# Nanobody edits at the interface with a DUF4312 family protein

The target was a DUF4312 family protein from Bacillota, possibly a single domain of it.

Target sequence: MYKELKHTLSLRGTGESKERAFNDVFSQIKPLVAKTFSNIVLQIEPQEVEVVSAIETSYTEKFLGILFPRKRIRYDIAVNITVRLRMIDMTEIQFEKRNEELSTVQRVLRMQ

Starting nanobody, numbered sequentially like the target: EVQLVESGGGLVQAGGSLRLSCVASGIPIRRFTFAWYRQPPGNERDWVATISKVDTVYADSVKGRFTVSRDNAKNTLYLQMNSLEPEDTATYYCWDVLNQIWGQGTLVTVSS

Structure prediction before any mutation:
Amino acid sequence: MYKELKHTLSLRGTGESKERAFNDVFSQIKPLVAKTFSNIVLQIEPQEVEVVSAIETSYTEKFLGILFPRKRIRYDIAVNITVRLRMIDMTEIQFEKRNEELSTVQRVLRMQ
Amino acid sequence: EVQLVESGGGLVQAGGSLRLSCVASGIPIRRFTFAWYRQPPGNERDWVATISKVDTVYADSVKGRFTVSRDNAKNTLYLQMNSLEPEDTATYYCWDVLNQIWGQGTLVTVSS
């Protein structure tokens, strides 16, 4: 039932600051693990972070296409994150199947 | 644009072997994490294996029977499936973990 495994995720993050780009990455870890495994996840422990790409992009943003230009900065990162997962594997649990059917007589008596 | 194209699926008798291929374009497979999933008829997609830059991790149900590898020169992932069982019948998908892109799938049918 209880399982531990080491798993590596690849994630992209973006933001107007470096901190926001990394927080964007970290916010995706739990949903991605839930999508990857059908198990109940008890704990996700980050072990290693490898930055695969890190790009700072400067661009000009104009209001109404031509007015009030603003210089903006965007950070884009791609990372590999290795996590230790602690989980409950429910796939080996055998549920006992039961039907609760009442006879016609039993149903009539309970309606009274 | 990232694209994944699986191939190599087919009909095989129980105990047999089959090798699936996933050709990637638009992303180098060497540096990023990819996964194999399978979807049995009428069921959800189940995780099969994940290959990263540093390791390969397998689901317990396939461990010892399935092997993931990559050919960086062909930008291709492989899934070698040995000792196939009828419960391995499914559509097999490769998944680009970084971009969250699925291939079209390739059907594997294992007859008893």

All structures and effects below were computed, and none was confirmed by experiment.

## CDR3 and CDR2

Mutant 1 carried L98->V and N99->D in CDR3 and was a poorer predicted binder than the starting design. Neither sequence could be placed on the target with confidence, so contacts could not explain the difference. The starting sequence remained the working design.

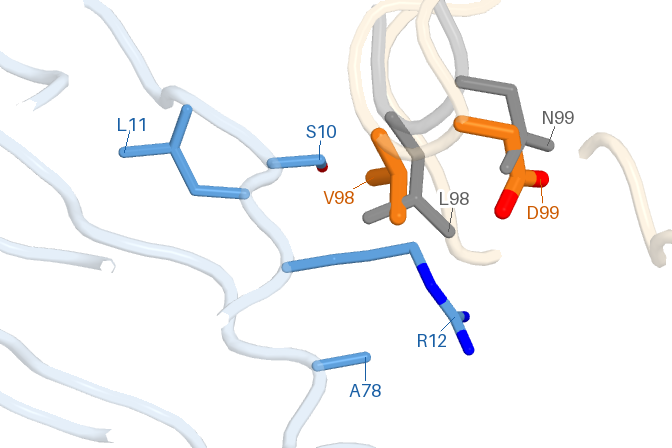
L98->V and N99->D are shown near target S10, L11, R12 and A78, with old side chains gray, new ones orange and target residues blue. These views use one predicted model apiece and draw its polar contacts as dashes; some don't hold up in repeat predictions, and the text doesn't count them.

Mutant 2 combined D55->E in CDR2 with V97->E in CDR3, for a large predicted gain. A defined pose emerged, in which E55 lay against target K6 and hydrogen-bonded to its backbone. E97 hydrogen-bonded to the backbone of target S10 and packed against L9 and helix residue L32. Glutamate may have suited these sites because its methylene groups can pack while its carboxylate reaches a polar partner. Both edits entered the working design.

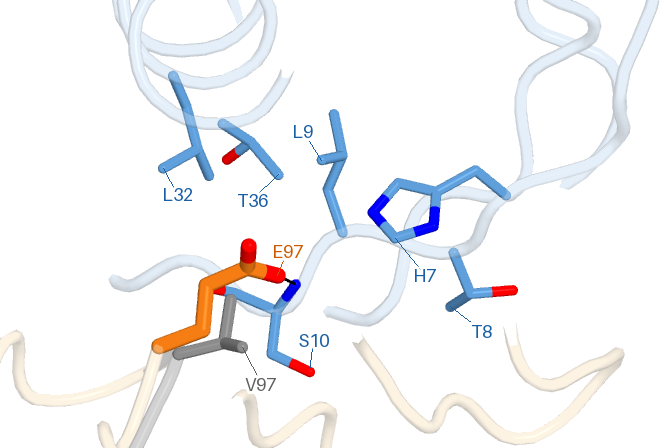
V97->E is shown with target H7, T8, L9, S10, L32 and T36.

## CDR1 and CDR2 on the target strands

With F32->W in CDR1 and E55->A in CDR2, mutant 3 was a better predicted binder. Binder F32 had covered target S10 and V52, and the larger indole extended this to A78, V79 and N80. A55 gave up the backbone hydrogen bond and only grazed target K6. Elsewhere, binder R31 gained packing on target V52 and binder V57 on F37, while E97 lost target L9 and L98 lost A78. The broader aromatic contact plausibly outweighed these losses, and both edits were kept.

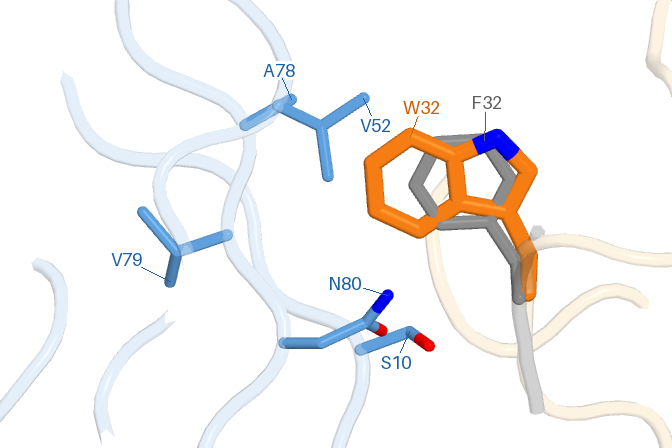
F32->W is shown with target S10, V52, A78, V79 and N80.

In mutant 4, W32->F and the CDR2 edit S52->N were predicted to weaken binding. The smaller ring again reached only target S10 and V52. N52 still packed on target T8 and added a hydrogen bond to H7, and binder L98 regained target A78. However, binder R31, V57 and W95 lost packing on target V52, L5 and L32, respectively. The result was consistent with a preference for tryptophan at binder position 32, and the working design was retained.

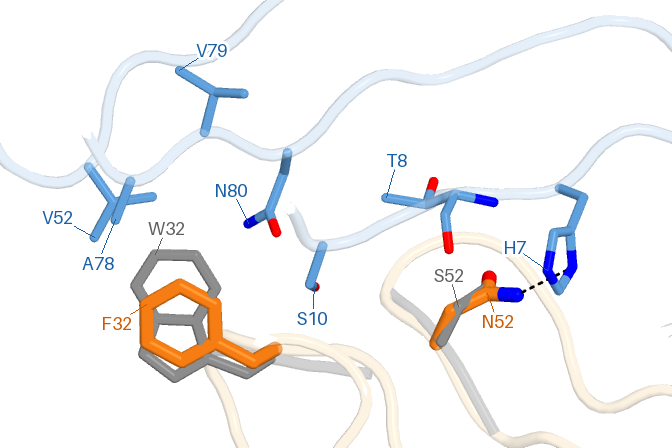
W32->F and S52->N are shown with target H7, T8, S10, V52, A78, V79 and N80.

Mutant 5, carrying S52->Y and N99->Q, was strongly disfavored by the calculation. Binder S52 had sat against target T8 and N99 had hydrogen-bonded to target R12, but the mutant had no reliable pose. Tyrosine may have been too bulky beside the strand, although the longer amide at position 99 could also have contributed.

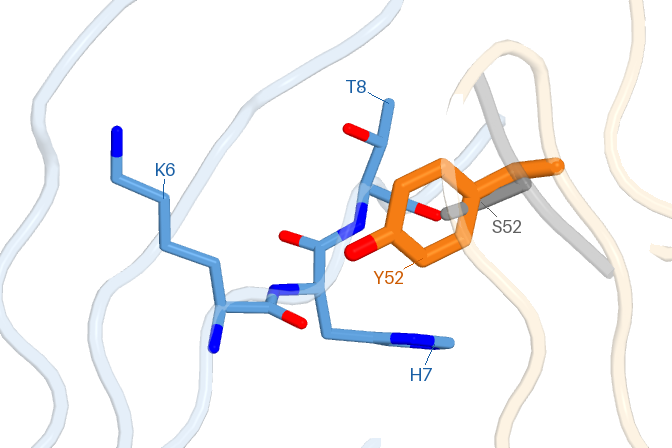
S52->Y is overlaid on the working design's pose beside target K6, H7 and T8.

For mutant 6, with T50->Q in CDR2 and N99->Y in CDR3, predicted binding was sharply reduced. The edits replaced a threonine that packed on target H7 and the asparagine that bonded to target R12. Both new side chains were larger, but without a dependable model of the complex the cause remained open. Neither this mutant nor the preceding one was carried forward.

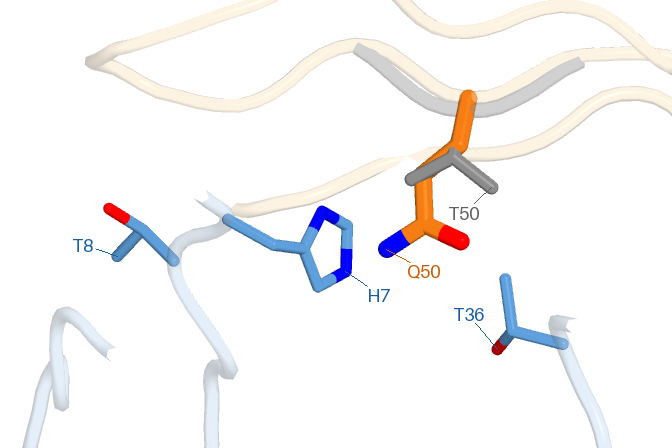
T50->Q is overlaid on the working design's pose beside target H7, T8 and T36.

## CDR3 at the target helix and strand

The CDR3 edits W95->R and E97->S made mutant 7 a much poorer predicted binder, and it was set aside. Binder W95 had rested on target helix residues L32 and K35, while E97 had linked L32 to the S10 backbone. The mutant's placement was uncertain. Arginine would bring positive charge toward target K35, and serine was probably too short to span helix and strand.

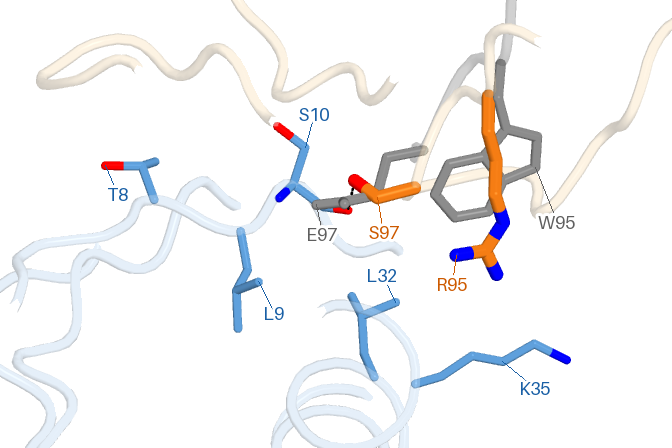
E97->S and W95->R are shown with target T8, L9, S10, L32 and K35.

Mutant 8 combined W32->F, T33->S, S52->I and L98->W and gave a large predicted loss. In the working design, binder T33 hydrogen-bonded to target S10 and the T8 backbone, and L98 lay along target S10, L11 and R12. The edits shrank both CDR1 residues while adding bulk at binder positions 52 and 98. No credible pose remained, the effects could not be separated, and the edits were dropped.

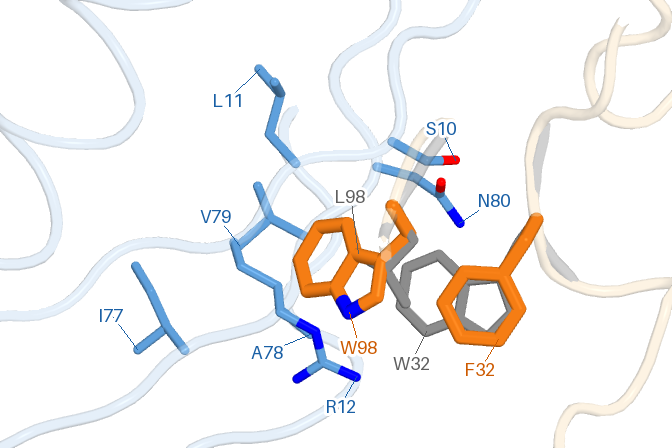
W32->F and L98->W are overlaid on the working design's pose near target S10, L11, R12, I77, A78, V79 and N80.

In mutant 9, S52->E and L98->V were predicted to weaken binding greatly. Glutamate put a long, charged side chain where serine had met target T8, and valine shortened the residue lying along target S10 to R12. Either might have disturbed the fit along this strand, but the complex was too uncertain to show which. The working design stood.

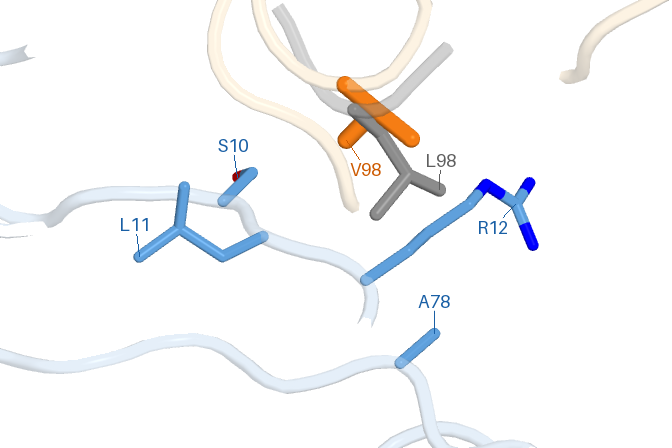
L98->V is shown with target S10, L11, R12 and A78.

Predicted binding was greatly reduced in mutant 10, which carried R31->D, W32->F, W95->F and L98->M. Binder R31 had packed on target V52 and hydrogen-bonded through its backbone to N80. The other edits altered hydrophobic residues facing the target strands and helix. The mutant had no well-defined pose, possibly because it trimmed the aromatic surface in both regions at once, and it was not kept.

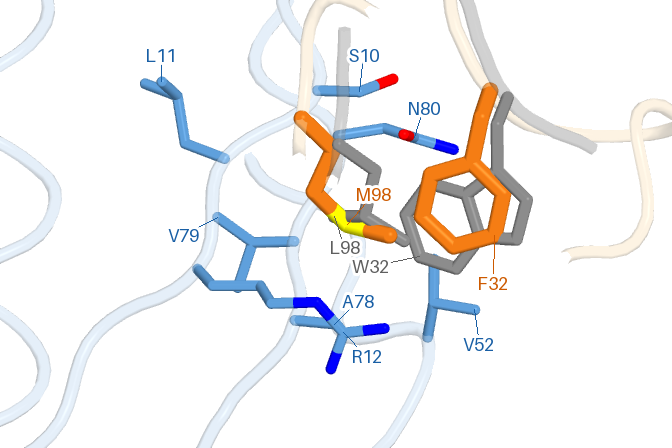
W32->F and L98->M are shown with target S10, L11, R12, V52, A78, V79 and N80.

## CDR2 and the flanking loops

Mutant 11 combined R31->E, T50->I, A55->E and V57->T, and predicted binding was improved. Binder I50 kept the contact with target H7 and reached F37, a suitable partner for a nonpolar side chain, while T57 retained target L5 but lost F37. Where alanine had made little contact, E55 packed on target K6 and H7 and hydrogen-bonded to T8, including its backbone. Binder W47 gained a hydrogen bond to the target T36 backbone, and E97 regained target L9.

There were also apparent costs. Binder E31 kept the backbone bond to target N80 but lost V52 and lay near the like charge of target E50. Binder V54 and W95 lost packing on target H7 and L32, respectively. The gain more plausibly came from I50 and E55, though no edit was isolated. All four entered the working design.

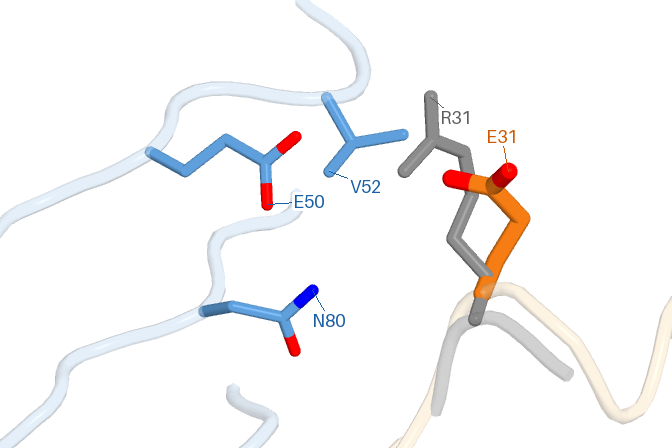
R31->E is shown with target E50, V52 and N80.

Mutant 12, with T33->S, V54->F, L98->V and N99->D, was a far poorer predicted binder. S33 preserved the threonine's hydrogen bonds, and V98 met the same target residues as leucine. F54 packed on target T8, which valine had only brushed, and D99 turned the hydrogen bond with target R12 into a salt bridge. The losses lay elsewhere, between binder W32 and target V79, W47 and the T36 backbone, and T57 and L5. The local contacts thus did not explain the outcome, which may have reflected a shift of the whole nanobody. The edits were discarded.

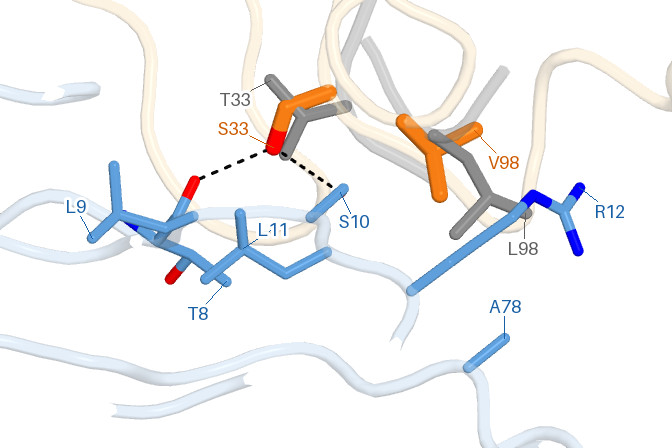
L98->V and T33->S are shown with target T8, L9, S10, L11, R12 and A78.

The calculation strongly disfavored mutant 13, carrying I50->K, K53->E, T57->K and N99->H, and it was not adopted. Binder K53 had formed a salt bridge with target E50, which glutamate would be expected to repel. The new lysines replaced residues that packed on target H7, F37 and L5, and histidine replaced the partner of target R12. Mismatched charges were a plausible cause, but there was no reliable pose to inspect.

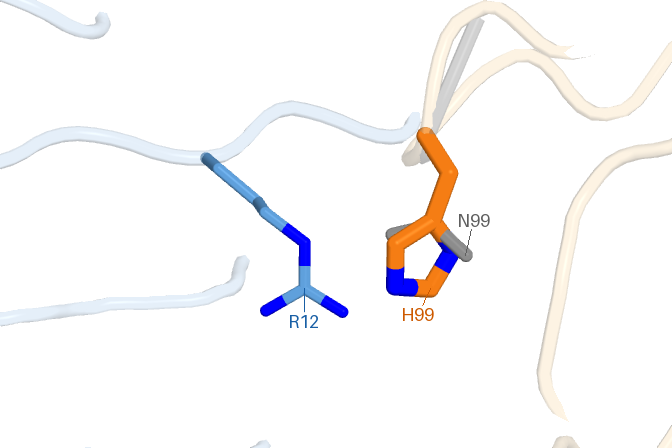
N99->H is overlaid on the working design's pose beside target R12.

Mutant 14 carried E31->P, K53->F, L98->I and N99->H and showed a large predicted loss. P31 removed the like-charge pairing with target E50, kept the N80 bond and packed on V52, while I98 added a backbone hydrogen bond to target R12. However, F53 lost the E50 salt bridge without finding a stable replacement, and H99 scarcely reached R12. Binder W32, W47 and T57 lost the same contacts as in mutant 12. The losses apparently outweighed the gains, and the working design was unchanged.

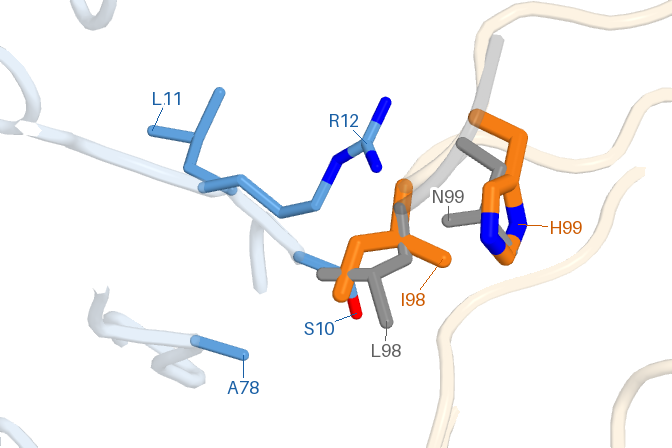
L98->I and N99->H are shown with target S10, L11, R12 and A78.

V54->I and E97->R, in mutant 15, were predicted to weaken binding severely, and neither was retained. Binder V54 had only skimmed target K6, T8 and T82, whereas E97 had packed on target L9 and L32 and bonded to the S10 backbone. The mutant could not be positioned with confidence. The charge reversal was the likelier cause, since arginine cannot stand in for a carboxylate as a hydrogen-bond acceptor.

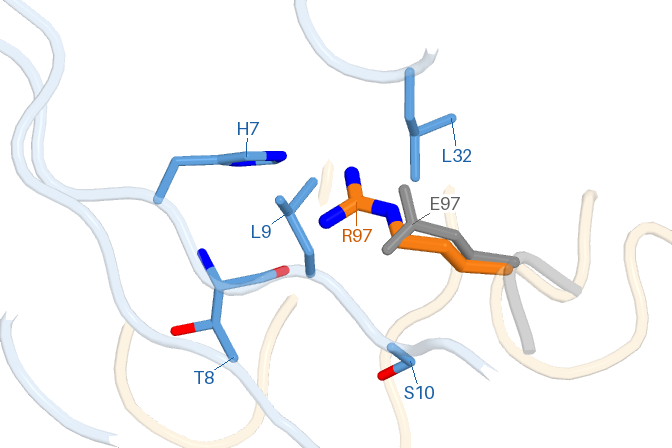
E97->R is overlaid on the working design's pose near target H7, T8, L9, S10 and L32.

With I50->T, K53->R, E55->Q and L98->I, mutant 16 was a much poorer predicted binder. R53 preserved the salt bridge to target E50 and I98 kept the leucine's contacts, but T50 no longer reached target F37. Q55 still bonded to target T8, although its backbone partner changed from T8 to K6. Binder T57 gained a hydrogen bond to target H7, while W32 lost target S10 and V79 and W47 lost its T36 bond. These modest substitutions together seemed to loosen the packing, and none was kept.

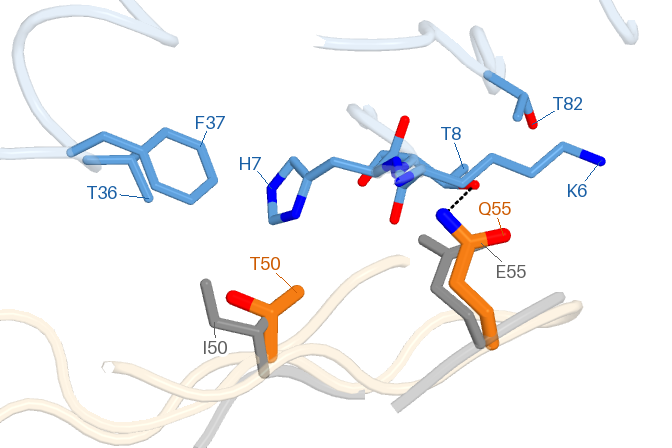
E55->Q and I50->T are shown with target K6, H7, T8, T36, F37 and T82.

Mutant 17 combined P28->T, E31->L, W32->F and E97->V, for a large predicted loss. Binder P28 had made no lasting target contact, and E31 had bonded to target N80 through its backbone. The other edits removed the broad indole contact and the carboxylate beside target S10. Like the starting design, which also had F32 and V97, this mutant lacked a convincing pose and was not carried forward.

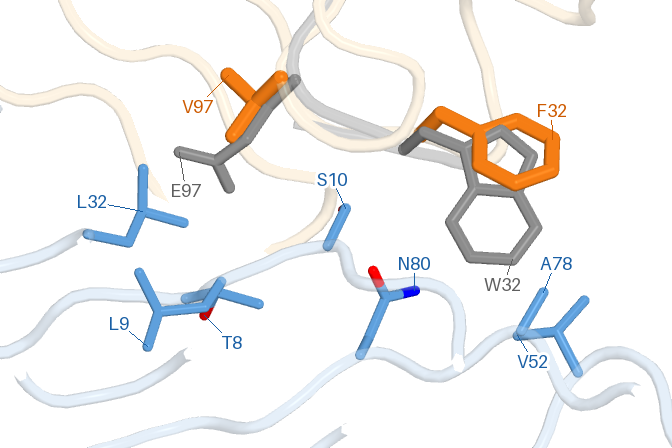
W32->F and E97->V are overlaid on the working design's pose near target T8, L9, S10, L32, V52, A78 and N80.

## The whole interface

Mutant 11 was the best design overall, with a confidently modelled interface and far better predicted binding than the start. It carried R31->E, F32->W, T50->I, D55->E, V57->T and V97->E.

Final sequence: EVQLVESGGGLVQAGGSLRLSCVASGIPIREWTFAWYRQPPGNERDWVAIISKVETTYADSVKGRFTVSRDNAKNTLYLQMNSLEPEDTATYYCWDELNQIWGQGTLVTVSS

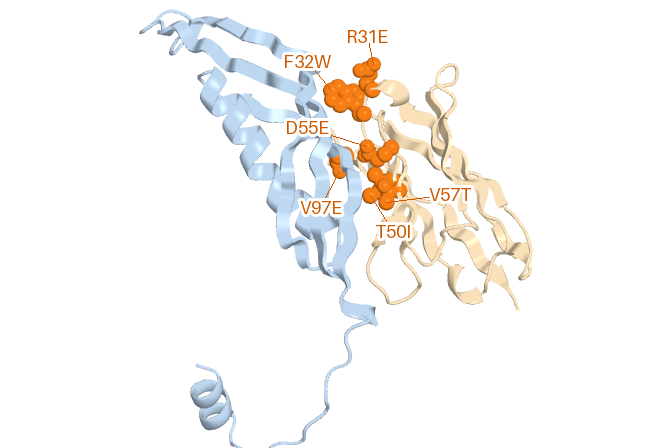
The final complex is shown with the target pale blue, the binder pale orange and side chains that differ from the start as orange spheres.

The predictions favored a binder that followed the target strand from L5 to R12, with hydrogen bonds from binder T33, E55, E97 and N99 and packing from a small S52 and an aliphatic L98. Glutamate at binder position 97 was present in every confident pose. Tryptophan was preferred at position 32 to cover target V52 and A78 to N80. Binder I50 and framework W47 supplied nonpolar surface for target F37, while binder K53 and D60 paired with target E50 and K3.

Designs fared worse when they shrank binder W32, replaced E97, enlarged S52, altered L98 or N99, put glutamine or lysine at position 50, or removed the positive charge at 53. Because edits always came in groups, each preference remained an inference. A new salt bridge or hydrogen bond did not bring a predicted gain when packing elsewhere was lost.